# Designing an antibody Fv against an S26 signal peptidase

The target is an S26 family signal peptidase from Actinomycetota.

Target sequence: MRRMHFKAVELRGDSMAPTYNEGDWLLFIGLPANVKSLLGKVILIQRASGAGSDFLQIKRAIRIDGANIWVEGDNKESSTDSRSWGAISSDEIIGKLLFRYRKGPRR

Starting Fv, with VH and VL each numbered sequentially: VH: EVQLVQSGAEVKKPGESLKISCKGSGYDFEKGLIGWVRQMPGKGLEWMGMIDPGDSLTYYSEKFKVQVTISADKSISTAYLQWSSLKASDTAMYYCARILIPPPEDTEYWGQGTLVTVSS VL: DIVMTQTPLSLSVTPGQPASISCRSSQSLLDSDGRNKLHWYLQKPGQSPQLLIYEASNRASGVPDRFSGSGSGTDFTLKISRVEAEDVGVYYCMQFLTTVLTFGQGTKVEIK

Modelled complex:
Amino acid sequence: MRRMHFKAVELRGDSMAPTYNEGDWLLFIGLPANVKSLLGKVILIQRASGAGSDFLQIKRAIRIDGANIWVEGDNKESSTDSRSWGAISSDEIIGKLLFRYRKGPRR
Amino acid sequence: EVQLVQSGAEVKKPGESLKISCKGSGYDFEKGLIGWVRQMPGKGLEWMGMIDPGDSLTYYSEKFKVQVTISADKSISTAYLQWSSLKASDTAMYYCARILIPPPEDTEYWGQGTLVTVSS
Amino acid sequence: DIVMTQTPLSLSVTPGQPASISCRSSQSLLDSDGRNKLHWYLQKPGQSPQLLIYEASNRASGVPDRFSGSGSGTDFTLKISRVEAEDVGVYYCMQFLTTVLTFGQGTKVEIK
Repeated sequence: MRRMHFKAVELRGDSMAPTYNEGDWLLFIGLPANVKSLLGKVILIQRASGAGSDFLQIKRAIRIDGANIWVEGDNKESSTDSRSWGAISSDEIIGKLLFRYRKGPRR
Repeated sequence: EVQLVQSGAEVKKPGESLKISCKGSGYDFEKGLIGWVRQMPGKGLEWMGMIDPGDSLTYYSEKFKVQVTISADKSISTAYLQWSSLKASDTAMYYCARILIPPPEDTEYWGQGTLVTVSS
Repeated sequence: DIVMTQTPLSLSVTPGQPASISCRSSQSLLDSDGRNKLHWYLQKPGQSPQLLIYEASNRASGVPDRFSGSGSGTDFTLKISRVEAEDVGVYYCMQFLTTVLTFGQGTKVEIK
């Protein structure tokens, strides 16, 4: 049974700019089973390919084919995503974005 | 000003259907979760479930997921709580609330409540 | 579901005296962001619930400073430094760590 969480994260990097910018605080909600509802949504993913502990990323679900989800950052020039690694597994999805509850400082 | 205005009190018989409403105003209805809370006469608060009005994704307490349907119509900024077949044990006050998760700049807003009475 | 247990369930207080309400959760409410996912509410007689304390220790807008919240993890306390007549009602803790939110049983505060 999947544990349902609210998870607040601070956005680091520019991969979702200008939609969401570095320093923004984003609230995610954990999902039950149905990944098809994620199409077009911003999602929080955890890729196991990084060394060590949790490596969380924020991308948009562009295409969904069964358990395979093609993700891209909104800032195509500054995002490493499915264009480099191919589709992710639905098991790598931690949650979907509810909203930005705090804007970060702008520099 | 942010408001949640609920539909009026209902007196029903067992087996009847019912849909009660919660209309939000003064904020972007798609931003924030709308939750439903039951309070049986003389009892405490019970969380029933909530909806994200932006995509209609619902989150039910296990106790209530087969008892009620939570829905929203974002075009009229309204969330709903609905029964297909009422029981006498559904007699309660029902509140909607805009859930502040997480807060800090906004206050949480609650509807005024809808009293539902189900008796034979 | 996370079980929230309040003590006492009823409290009768002389006006001007302090009151203290305990809330214990069946699992830690301290999230990975360092915040405790617990709110305190007051339901005055005949009214909708109102938020008093958010995230364990922060007073909501307009809440008098005689109300304070403390605690972390599984043990939380709401304190009223001097109870006034307008403070009567039922106090609830609520967790929002998970998407199945749960309330404590409530603590009825009365003036004696």

All structures and binding effects here are computed, not measured, and may be mistaken.

## Step 1

VH L33 touches target F6 and L98, VH Y59 touches I29 and P32, and VL K37 grazes F6. What happens with VH L to N at position 33 and Y to T at 59, plus VL K to W at 37?

Predicted binding is far weaker. No reliable pose emerges, though lost hydrophobic packing is a plausible cause.

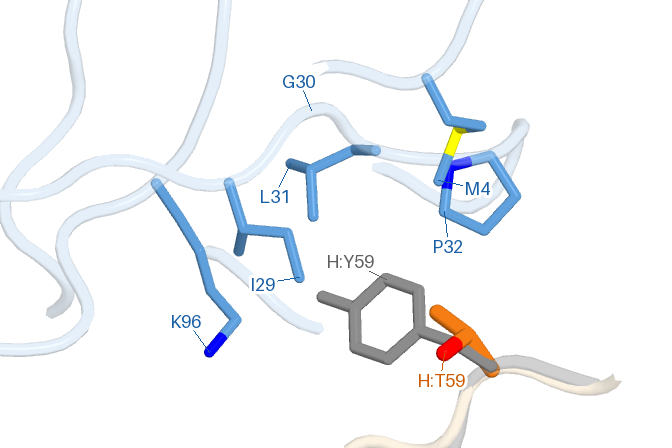
VH Y to T at position 59, old side chain gray and new orange, with target residues including I29 and P32 in blue. In every panel, a dashed line is a polar contact in that particular model; the text follows the consensus of the predictions, so the two can differ.

## Step 2

VH L57 rests on target K96 and VH P102 on L27 and Y101; VH D106 has no steady partner, and VL T98 grazes target M4, H5 and F6. How about VH L to D at position 57, P to A at 102 and D to Q at 106, with VL T to V at 98?

Predicted affinity rises, and this becomes the working design. VH D57 forms salt bridges with target K41 and K96, VH D55 gains one with K41, and VH A102 retains Y101. Pairing acids with lysines probably helps, although no mutation is tested alone.

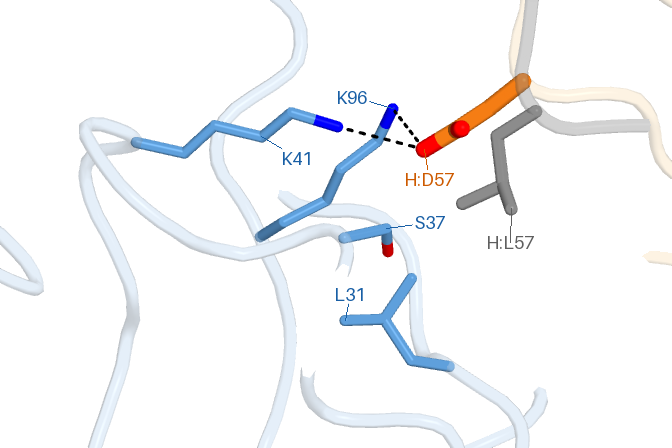
VH L to D at position 57, near target K41 and K96.

## Step 3

VL T99 touches target I29 and shares a backbone hydrogen bond with M4. VL L101 grazes target F6, VH G32 grazes F99, and VH Q106 is unengaged. What follows from VH G to Y at position 32 and Q to L at 106, with VL T to W at 99 and L to F at 101?

The set is predicted to destabilize the complex greatly. The new rings reach target F99, M4 and F6, but the pose shifts, losing the backbone bond and VH D57's bridge to K41. The added bulk may not fit.

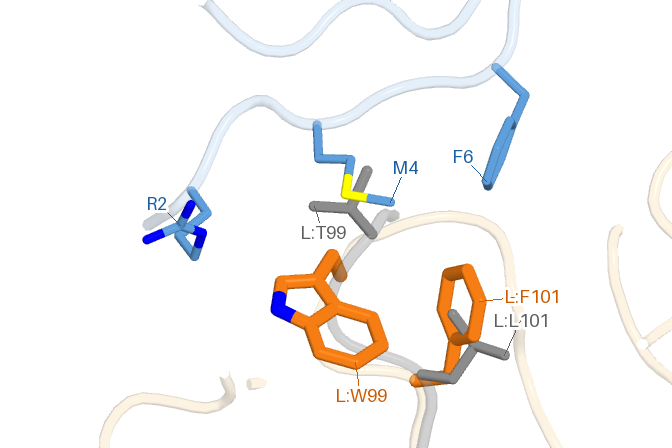
VL T to W at position 99 and L to F at 101, near target M4 and F6.

## Step 4

VH L33 lies against target F6 and L98, while VH K31, E105 and Q106 lack steady contacts. What if VH takes K to R at position 31, L to F at 33, E to V at 105 and Q to D at 106?

The variant is far inferior by the score. VH F33 adds target I29, VH R31 reaches F99, and VH V105 reaches Y101, so the contacts do not explain the drop.

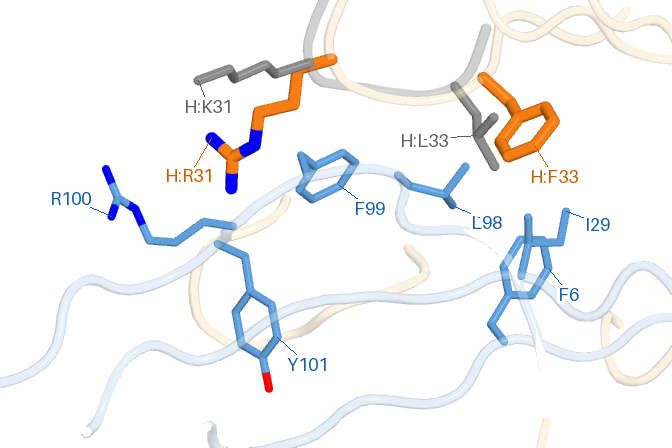
VH L to F at position 33 and K to R at 31, near target F6, L98 and F99.

## Step 5

VH D52 pairs with target K96, VL S32 hydrogen-bonds to K7, VL T99 holds M4 and I29, and VL D33 is unengaged. How does VH D to N at position 52 fare alongside VL S to D at 32, D to N at 33 and T to V at 99?

Predicted binding is stronger, and all four carry forward. VH N52 hydrogen-bonds to the target L98 backbone, and VL D32 forms a salt bridge with K7. VL V99 keeps the backbone bond and nestles against M4, F6 and I29. Both polar matching and hydrophobic fit may contribute.

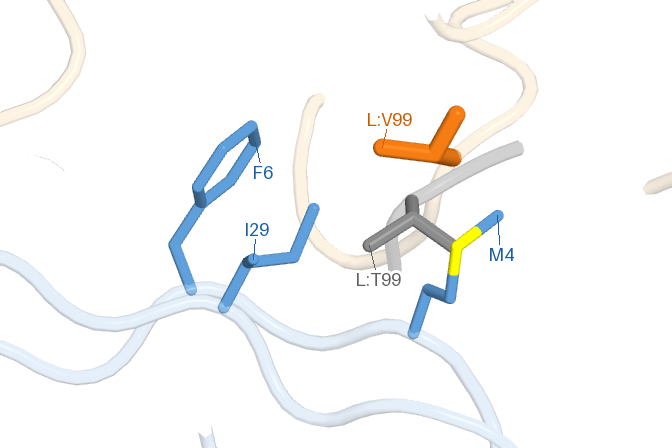
VL T to V at position 99, near target M4, F6 and I29.

## Step 6

VH Y59 touches target M4 and I29 and hydrogen-bonds to K96, VH A102 touches Y101, and VL D32 pairs with K7. What comes of VH Y to P at position 59 and A to N at 102, with VL D to P at 32?

Predicted affinity falls sharply, with no dependable pose. The prolines remove interacting side chains and may distort their loops.

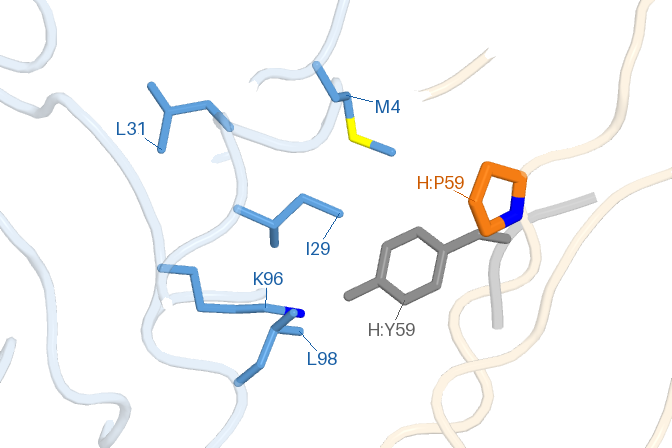
VH Y to P at position 59, near target M4, I29 and K96.

## Step 7

VH E30 grazes target F99, VH D55 bridges K41 and K96, VH P104 touches Y101, and VL V99 holds M4, F6 and I29. What about VH E to Y at position 30, D to W at 55 and P to Q at 104, plus VL V to P at 99?

This is expected to be a weaker binder. VH W55 touches target K41 but cannot form salt bridges, and VL P99, lacking an amide hydrogen, loses the backbone bond to M4. Either loss could matter.

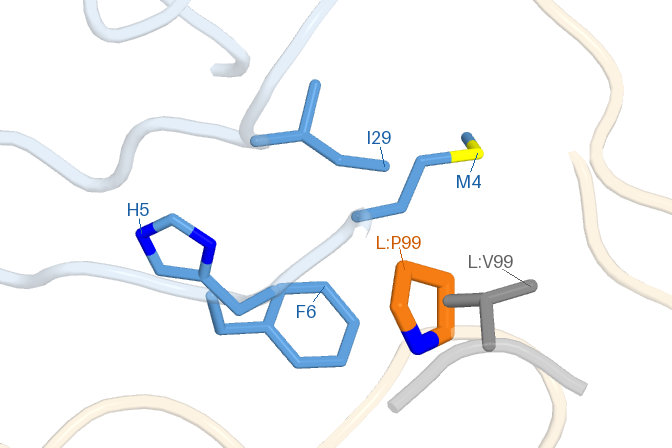
VL V to P at position 99, near target M4, F6 and I29.

## Step 8

VH K31 sits near the like-charged target R100, VH N52 bonds to L98, VH D55 bridges K41 and K96, and VH P103 grazes Y101. Where do VH K to R at position 31, N to Y at 52, D to E at 55 and P to G at 103 lead?

They are predicted to destabilize the complex. VH Y52 adds packing against target F99, but VH E55 bridges only K41, which VH D57 releases. A disturbed charge network may be responsible.

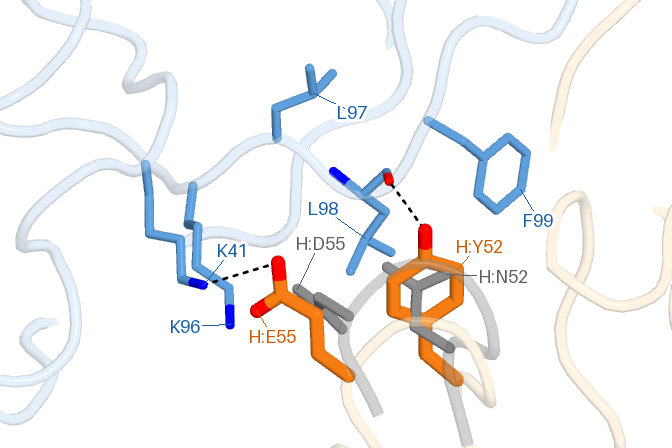
VH N to Y at position 52 and D to E at 55, near target K41, K96 and L98.

## Step 9

VH N52 bonds to target L98 and VL V99 to M4, while VH P103 and VL F96 skim Y101 and F6, respectively. What results from VH N to Y at position 52 and P to A at 103, with VL F to V at 96 and V to T at 99?

Predicted affinity is about unchanged, so the working design stays. Both hydrogen bonds survive, and new packing around target F99, Y101 and R102 may offset VH D57's lost bridge to K41.

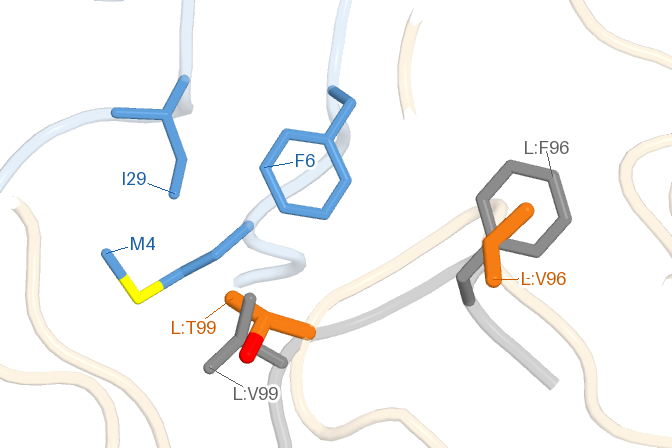
VL V to T at position 99 and F to V at 96, near target M4, F6 and I29.

## Step 10

VH K31 is near target R100, VH P103 grazes Y101, VH P104 rests on it, and VL V99 bonds to M4. How do VH K to Y at position 31, P to F at 103 and P to M at 104 fare with VL V to L at 99?

Predicted binding is weaker. All three new VH residues touch target Y101, but VH L33 and I101 leave F6, and VL L99 loses the backbone bond. Larger side chains may displace these central contacts.

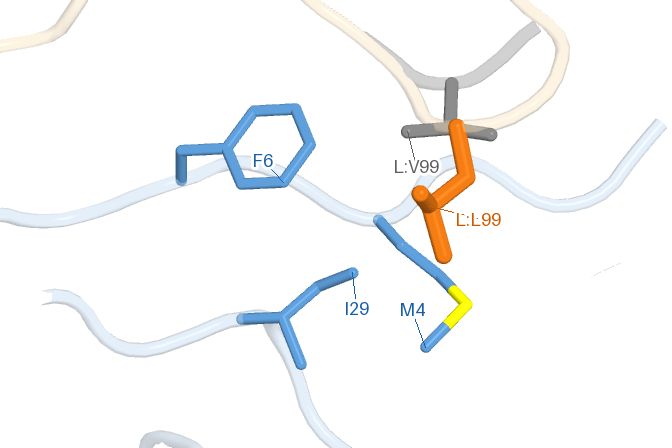
VL V to L at position 99, near target M4, F6 and I29.

## Step 11

VH P103 skims target Y101, VL F96 skims F6, and VL V100 has no steady partner. What does VH P to A at position 103 do together with VL F to V at 96 and V to P at 100?

The trio is predicted to stabilize the complex and joins the working design. Its own contacts stay marginal, but VL N33 now hydrogen-bonds to the target A8 backbone, and VL L97 pairs backbones with F6. The loops may settle more favorably.

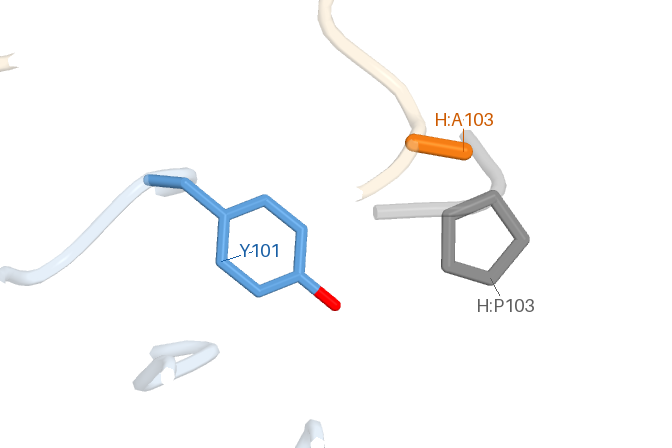
VH P to A at position 103, near target Y101.

## Step 12

VH N52 bonds to target L98, VH D57 bridges K41 and K96, VL V99 holds M4 and F6, and VH T107 is unengaged. What happens with VH N to Y at position 52, D to E at 57 and T to K at 107, plus VL V to T at 99?

Predicted affinity falls steeply. VH E57 bridges only target K96, VL T99 trades M4 packing for another hydrogen bond, and VH Y52 meets F99 as VH L33 leaves it. These shifts may add up.

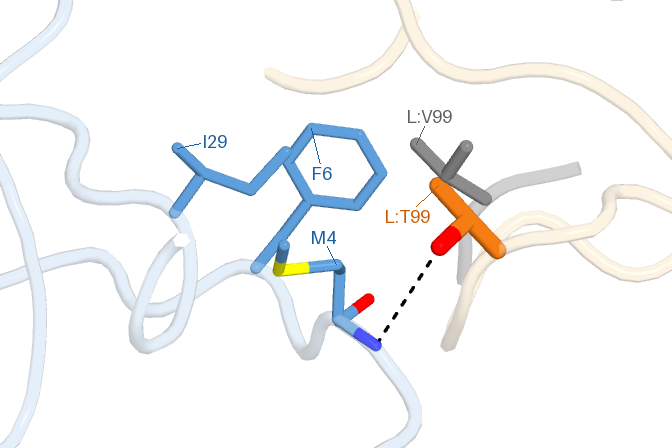
VL V to T at position 99, near target M4, F6 and I29.

## Step 13

VH N52 and VL N33 bond to the target backbone at L98 and A8, and VL V98 touches M4 and H5. What if VH N to Y at position 52 accompanies VL N to D at 33 and V to D at 98?

A much weaker binder is expected. VL D98 gains a salt bridge with target R3, but the A8 bond disappears, perhaps because aspartate lacks asparagine's hydrogen donor. VH L33 and Y59 also lose some packing.

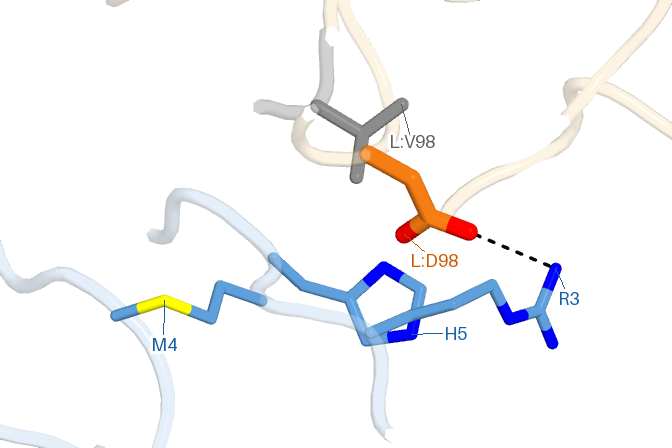
VL V to D at position 98, near target R3, M4 and H5.

## Step 14

VH N52 bonds to target L98, VH D55 and D57 bridge K41 and K96, and VH I101 touches F6 and L27. How about VH N to Y at position 52, D to H at 55, D to W at 57 and I to Y at 101?

By the score, this is far inferior, and its pose is uncertain. Losing both acids while adding bulk is a likely cause.

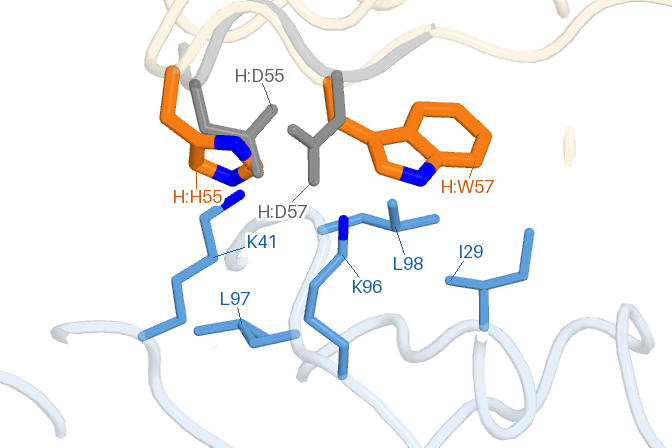
VH D to W at position 57 and D to H at 55, near target K41 and K96.

## Step 15

VH G32 grazes target F99, VH N52 bonds to L98, and VH D57 bridges K41 and K96. What follows from VH G to F at position 32, N to M at 52 and D to R at 57?

Predicted binding is much weaker. VH F32 reaches target F99, but VH M52 loses the hydrogen bond, and VH R57 puts a positive charge beside K96, probably replacing attraction with repulsion.

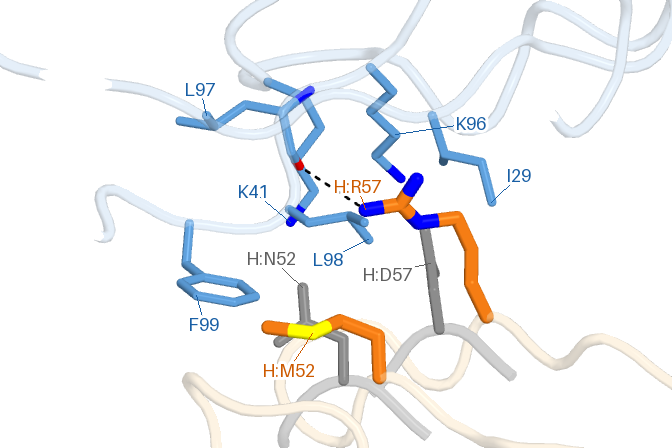
VH D to R at position 57 and N to M at 52, near target K41, K96 and L98.

## What the predictions favor

The best design combines steps 2, 5 and 11 and is expected to be a far stronger binder than the starting Fv.

Final sequence: VH: EVQLVQSGAEVKKPGESLKISCKGSGYDFEKGLIGWVRQMPGKGLEWMGMINPGDSDTYYSEKFKVQVTISADKSISTAYLQWSSLKASDTAMYYCARILIAAPEQTEYWGQGTLVTVSS VL: DIVMTQTPLSLSVTPGQPASISCRSSQSLLDDNGRNKLHWYLQKPGQSPQLLIYEASNRASGVPDRFSGSGSGTDFTLKISRVEAEDVGVYYCMQVLVVPLTFGQGTKVEIK

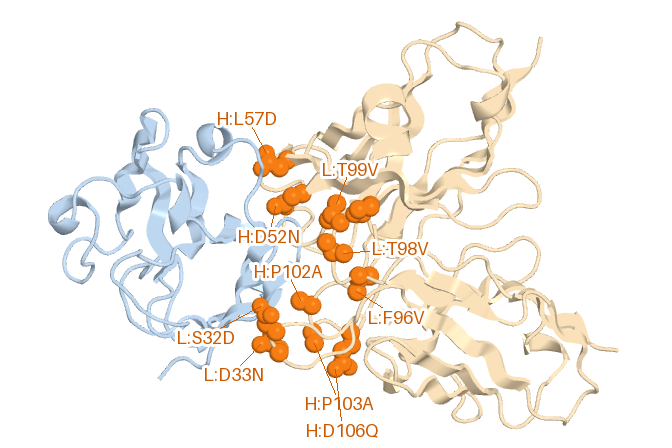
The final complex, target pale blue and binder pale orange, with side chains that differ from the start as orange spheres.

The predictions favor aspartates at VH 55 and 57 facing target K41 and K96, and another at VL 32 facing K7. VH L33, M50, Y59, I101 and A102, with VL V98 and V99, cover the hydrophobic surface around target F6. Asparagines at VH 52 and VL 33, and the backbones of VL 97 and 99, hydrogen-bond to the target's backbone.

Because mutations come in groups, individual preferences remain inferences. The predictions argue against replacing the two VH aspartates, putting proline at VH 59 or VL 32, and using anything bulkier than valine at VL 99. Extra aromatic contacts bring no predicted gain when they cost existing salt bridges or backbone bonds.